Engineer: The target is a TetR-family bacterial regulatory protein from Alphaproteobacteria: MSRLGTGLLQEDWLHAGQDILRVEGVDGVSVKSLTDRLGVTKGSFYHHFRGLDDFLTDLANYFSGDHLSLIFDHAREEAKGDPIVELEAIRRIIEADDGYRLMSAMRAWAKSNEVAAQSIQKLDDVSRKNLVRIFKDMGFAPQDAKVRAFMVHALGVTDVDRTFPGLSYEKLQKSVLDILIS

The starting design is a 93-residue minibinder: DDDRERELEREIKRLKARIKSLARRIHFAILEITVNESKLKNTDDPAKKEKIRKKIKKLFKKLERLIKNLITLVEALKEAIEELREARRRRRR

Here is the predicted structure of the unmutated complex.
């Protein structure tokens, strides 16, 4: 057990925290749940962090780090100037990282934590700028592009499985994308 | 013996979750390297090129570390599964 935890970096702890956020929300993040997931002792946690509050602040900030720009940067590179391919790639990359669940947990946390709220605001700003540009690149007028970008963003925020049981989130996203690029 | 089997089952579940998480991190590290290699190719400013080269070097070091951790976890998972199988055989006898 302790050998598996030797040589942990701060980012290992932050990724474990994000995994717990995805499933249990912020209330599930504790020194015990982190150390249980990583198979290490509480002493190992305190070697990296002064306490749970310090960890939670770093966790909230970590969401809006390099990860956000990477999604959009990679989608743009993959698309090679094709805005339809770019839009599809954004959706696919977020889904592969189980990112919609993480975003949902961060939004819930943002209701009671200012650092999380700032990180979500940064996501929303980056998402808006990229999505509006993509729909403009497809040829939609500026106001129309904004409305279409809003609809794509809103779909990413919606908990489809809870609201419409039996409707595949993946199929709905693809169908909505097909409608919005028509 | 029942307690040991339940401990092993929990450990196996935990190891599988860590392996899945590392696989996602490895995937994103590869994506980040790909993006930065493309940026390097398309950037003319020597100062920007040097910053990108340093980023790529750090990303390869991160990728190597993540792969080493993945290998360690896979070996730990194999050992835990075998130990669980042995414990189950002993209880049934």
């Amino acid at each position: 057990m302790s050998r598996l935890g030797t040589g942990l970096l701060q980012e290992d702890w932050l990724h474990a925290g994000q995994d717990i956020l995805r499933v249990e929300g912020v209330d599930g993040v504790s020194v015990k749940s982190l150390t249980d997931r990583l198979g290490v002792t509480k002493g190992s946690f305190y070697h990296h962090f002064r306490g749970l509050d310090d960890f939670l602040t770093d966790l909230a900030n970590y969401f809006s780090g390099d990860h956000l720009s990477l999604i959009f940067d990679h989608a743009r590179e993959e698309a090679k100037g094709d805005p339809i391919v770019e839009l599809e790639a954004i959706r696919r990359i977020i889904e592969a990282d189980d990112g919609y669940r993480l975003m949902s947990a961060m939004r819930a946390w943002a209701k009671s934590n200012e650092v999380a709220a700032q990180s979500i605001q940064k996501l929303d700003d980056v998402s808006r700028k990229n999505l509006v540009r993509i729909f403009k690149d497809m040829g939609f007028a500026p106001q129309d592009a904004k409305v279409r970008a809003f609809m794509v963003h809103a779909l990413g925020v919606t908990d489809v499985d809870r609201t419409f049981p039996g409707l595949s989130y993946e199929k709905l996203q693809k169908s909505v994308l097909d409608i919005l690029i028509s | 013996d029942d307690d040991r089997e339940r401990e092993l089952e929990r450990e196996i579940k935990r190891l599988k979750a860590r392996i899945k998480s590392l696989a996602r991190r490895i995937h994103f590290a590869i994506l980040e390297i790909t993006v930065n290699e493309s940026k390097l190719k398309n950037t003319d400013d020597p100062a920007k090129k040097e910053k990108i080269r340093k980023k790529i070097k750090k990303l390869f070091k991160k990728l190597e570390r993540l792969i080493k951790n993945l290998i360690t976890l896979v070996e730990a998972l194999k050992e835990a599964i075998e130990e669980l199988r042995e414990a189950r055989r002993r209880r049934r006898r």

How does it sit?

Analyst: All structures and binding effects here are computed, not measured. Binder helix 1 lays F28, L31 and V35 on a patch including target L70, I71, H74 and I93. Around them, binder R24, R25 and K39 pair with target acids. Helix 2 adds K55, K62 and R65, facing more acids.

Engineer: Can I order R14Y, V35A and K62F without losing binding?

Analyst: No, predicted binding drops sharply, with no reliable placement. The mutations remove R14's hydrogen bond to the target D36 backbone, K62's salt bridge to target E11, and some of V35's bulk against target L70, D73 and H74. Any could matter.

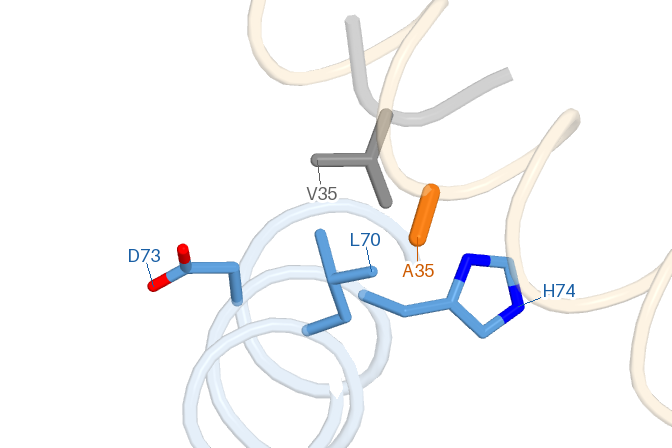
V35A beside target L70, D73 and H74, with the old side chain gray, the new orange and target residues blue. Throughout, dashed lines are the polar contacts of just the one model drawn; a bond that most other predictions lack is treated as absent in the text.

Engineer: Should we expect R25A, V35N and R65F to improve the binder?

Analyst: No, expect a steep decline and an uncertain pose. Both arginines pair with target E11 and D12, which neither replacement can do, while asparagine puts a polar group against target L70.

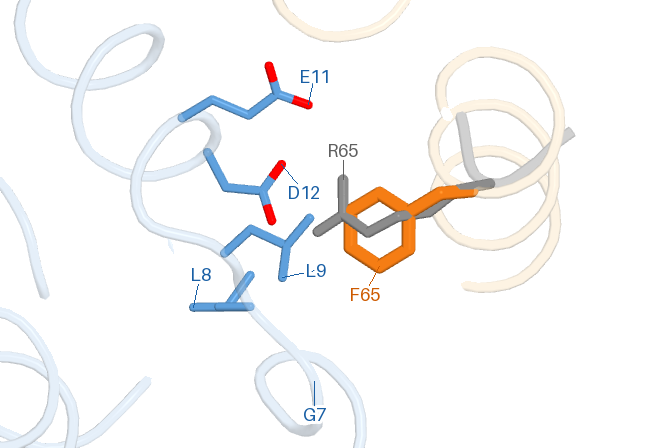
R65F, laid onto the earlier pose, near target G7, L9, E11 and D12.

Engineer: Is the binder worse after R25H and K39I?

Analyst: Yes, it is predicted to bind far worse, without settling into place. Shorter, mostly neutral histidine probably cannot replace R25's bridges to target E11 and D12, and isoleucine forfeits K39's bridge to target D73.

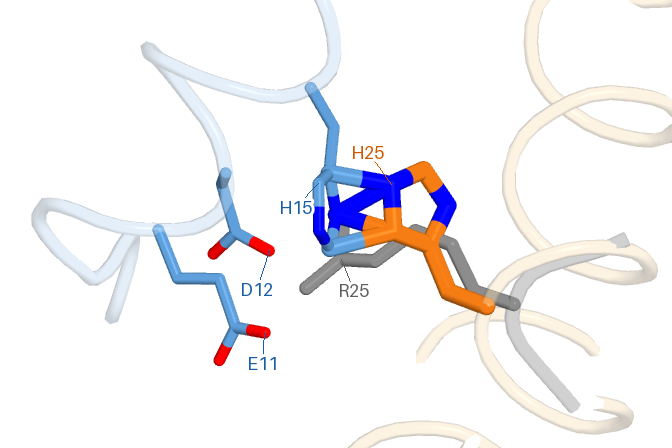
R25H near target E11, D12 and H15.

Engineer: Do S38Y and R65N make it stick better?

Analyst: No, modelled binding is much worse, and the pose is doubtful. Tyrosine may crowd target E77, which S38 hydrogen-bonds, and asparagine lacks R65's reach and charge.

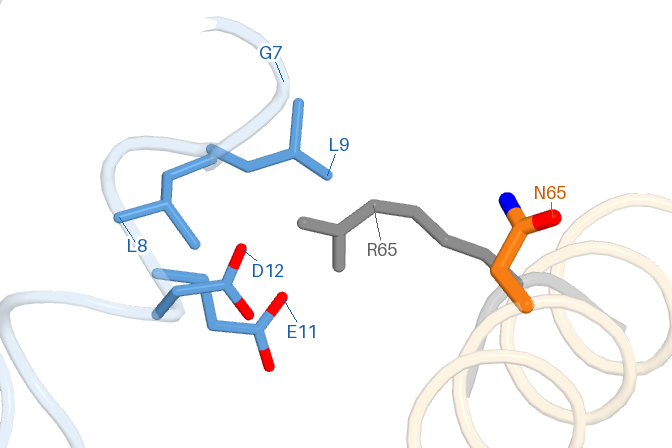
R65N near target G7, L9, E11 and D12.

Engineer: With R24S and T72A, does it become less sticky?

Analyst: Yes, far less in the prediction, with no dependable pose. R24 bridges to target D19 and rests against target D97, whereas T72 only grazes target L4. Losing the arginine is the likelier cause, though it isn't isolated.

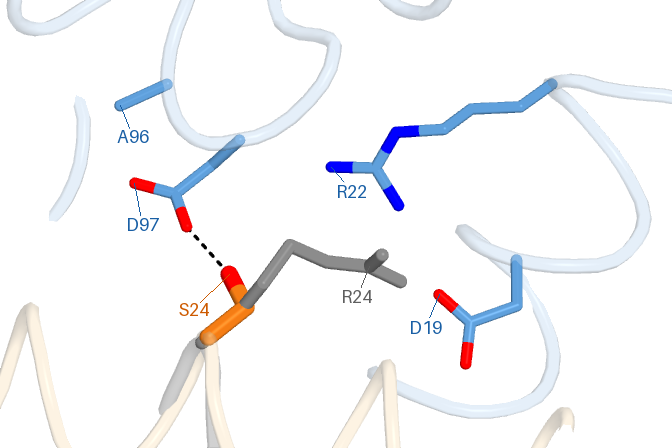
R24S near target D19, R22 and D97.

Engineer: Can I order K41R without losing binding?

Analyst: Yes, predicted binding holds steady. K41 has no lasting contact, and arginine merely brushes target E77. We stay with the starting design.

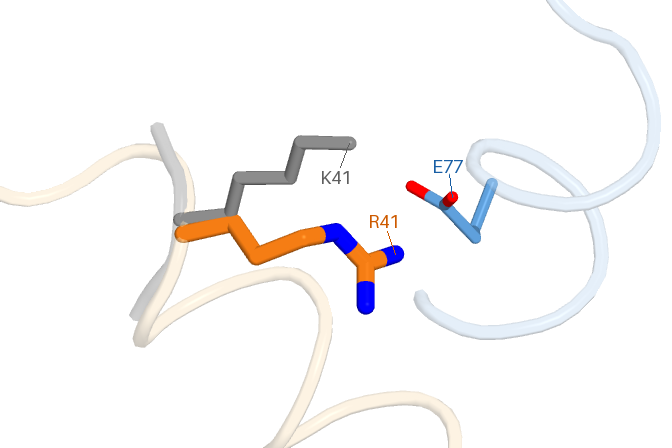
K41R near target E77.

Engineer: Should T72W improve things?

Analyst: No, expect no meaningful change. Tryptophan lies against target S2 and L4, but binder A76 loses its L4 contact, so the effects may cancel.

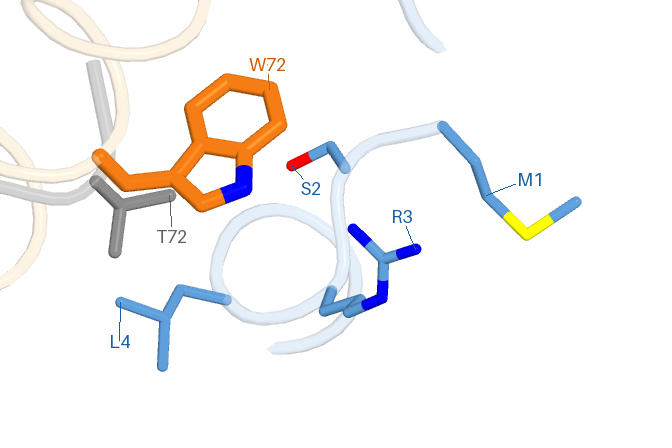
T72W near target S2 and L4.

Engineer: Is the mutant with A17V, E32D and R65H a worse binder?

Analyst: Yes, it is predicted to bind worse. V17 leans on target R37 and D32 stays on target L70, but H65 keeps none of arginine's contacts. The pose shifts: binder R18 leaves target L38 as R14 moves in, and binder K20 replaces S21 at target D19.

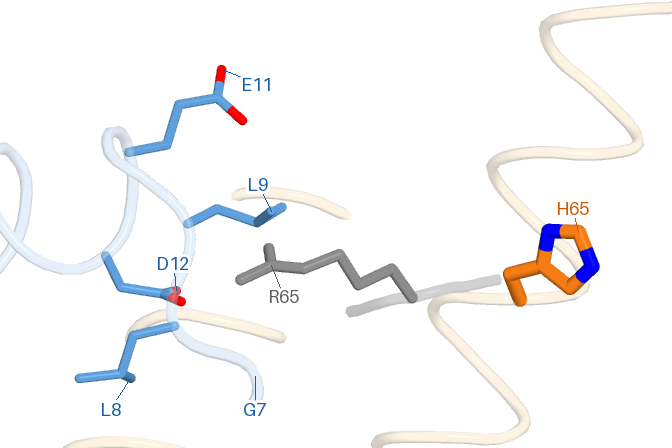
R65H near target G7, L9, E11 and D12.

Engineer: Does R65Y make it stick better?

Analyst: Yes, computed binding improves, making this the working design. Tyrosine gives up the salt bridges to target E11 and D12 but keeps the G7 backbone hydrogen bond and the L9 contact. It also rests against D12 and hydrogen-bonds to it. A ring with a polar tip apparently suits this partly greasy, partly acidic spot.

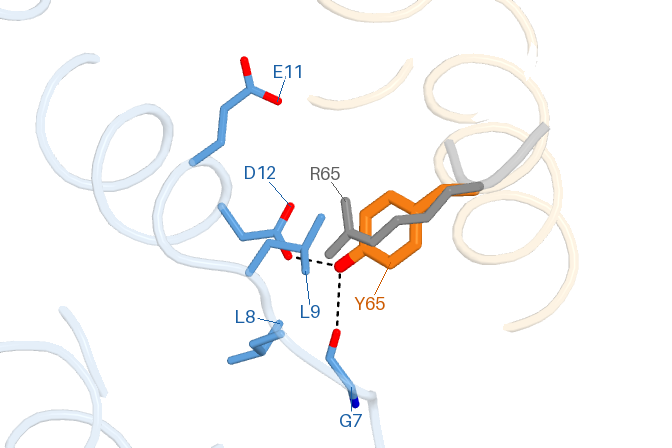
R65Y near target G7, L9, E11 and D12.

Engineer: Do K39P and Y65M leave it less sticky?

Analyst: Yes, modelled binding falls steeply, with no trustworthy pose. Proline removes the bridge to target D73 and may distort helix 1, while methionine lacks the hydroxyl for target D12.

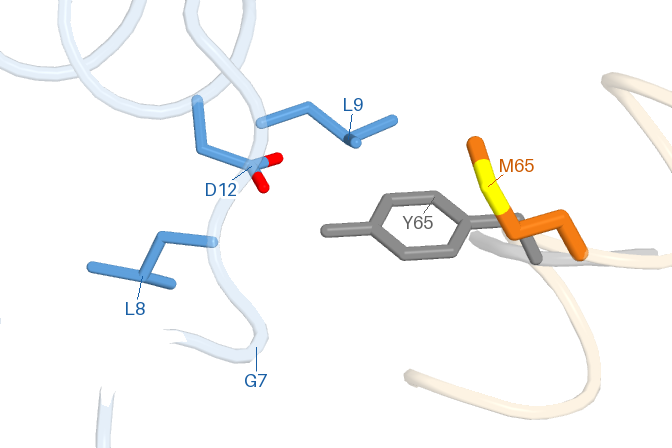
Y65M near target G7, L9 and D12.

Engineer: Can I order H27R, T34V and K55E without losing binding?

Analyst: Yes, binding should hold about level. R27 gains a hydrogen bond to the target A96 backbone. Position 34 loses its faint touch on target H74, position 55 its bridge to target D66, and binder S38 its packing against target E77. The working design stands.

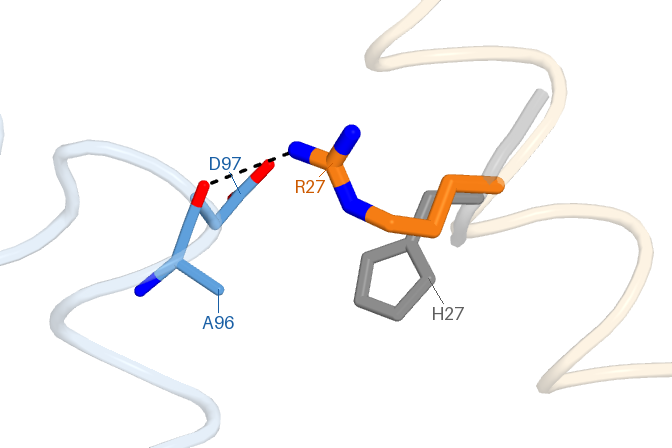
H27R near target A96 and D97.

Engineer: Should we expect R18W and N69L to improve it?

Analyst: Yes, a large improvement is expected, and both join the working design. W18 trades arginine's hydrogen bond to the target L38 backbone for contact with three target leucines, L4, L8 and L38. L69 reaches L4, where asparagine had no steady contact. Burying these greasy side chains plausibly explains the gain, though the credit can't be divided.

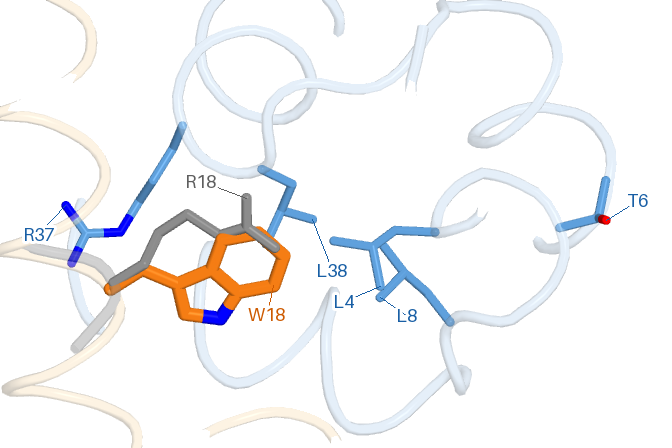
R18W near target L4, L8 and L38.

Engineer: Is it worse after A17D, E32D and V74K?

Analyst: No, it is predicted to bind better, so all three carry forward. The contacts don't explain why: position 17 still skims target R37, position 32 still meets target L70, and position 74 stays clear of the target.

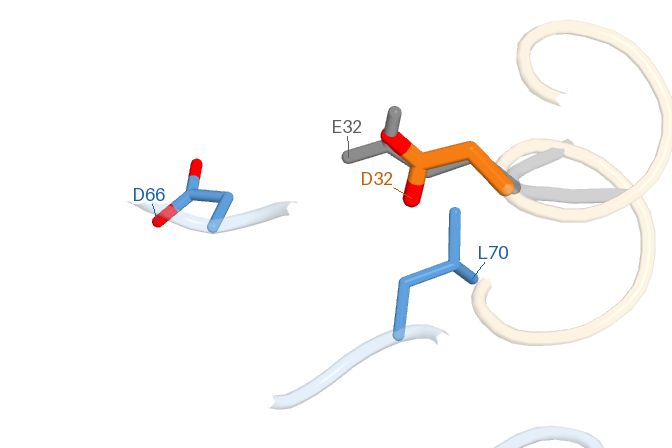
E32D near target D66 and L70.

Engineer: Does K39R make it stick better?

Analyst: No, predicted binding stays roughly where it was. Either positive side chain bridges to target D73, and the working design keeps lysine.

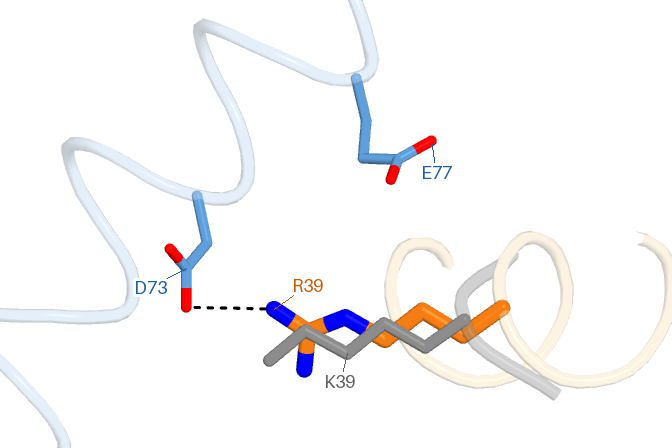
K39R near target D73 and E77.

Engineer: With L15Y, R24K and L73P, is it less sticky?

Analyst: Yes, much less in the model. K24 loses the bridge to target D19 yet remains near the like-charged target R22. P73 loses leucine's contact with target L4 and may kink helix 2. Position 15 makes no steady contact either way. Binder W18 also slips off target L8, and R14 off target R37 and L38.

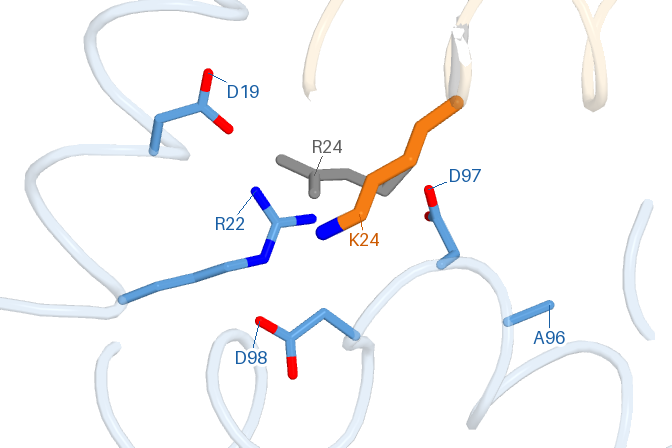
R24K near target D19, R22 and D97.

Engineer: Can I order R14E, R25W and L31F without losing binding?

Analyst: No, predicted binding drops heavily, and the placement becomes unreliable. Glutamate brings an acid to where R14 hydrogen-bonds the target L38 backbone. Tryptophan cannot form R25's salt bridges with target E11 and D12, and phenylalanine may overfill L31's place against target L70 and H74.

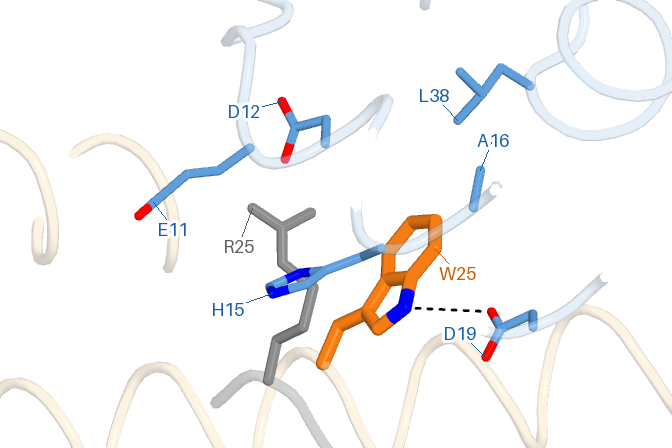
R25W near target E11, D12 and H15.

Engineer: Which design is best overall?

Analyst: The one with A17D, R18W, E32D, R65Y, N69L and V74K, predicted to bind far better than the start, with a confidently modelled interface: DDDRERELEREIKRLKDWIKSLARRIHFAILDITVNESKLKNTDDPAKKEKIRKKIKKLFKKLEYLIKLLITLKEALKEAIEELREARRRRRR

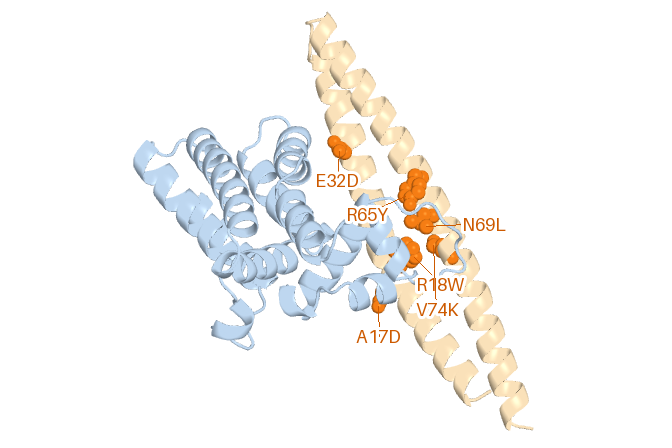
The final complex, target pale blue and binder pale orange, with side chains that differ from the start as orange spheres.

Engineer: What does this target want from a binder?

Analyst: The predictions favor a hydrophobic core of binder F28, L31 and V35 around target L70, and a second greasy patch where binder W18, T72 and L73 meet target L4. W18 also covers target L8 and L38. Its partner mutation, N69L, is retained, although its contact isn't prominent in the final model. At binder position 65, tyrosine is favored against target L9 and D12.

They also favor positive side chains facing target acids: R24 at D19, R25 at E11 and D12, lysine or arginine 39 at D73, and K62 at E11. Binder R14, S21 and S38 add hydrogen bonds. Avoid stripping those charges, changing V35 to alanine or asparagine, or putting proline in the helices, bearing in mind that each of those warnings comes from mutants with several changes at once.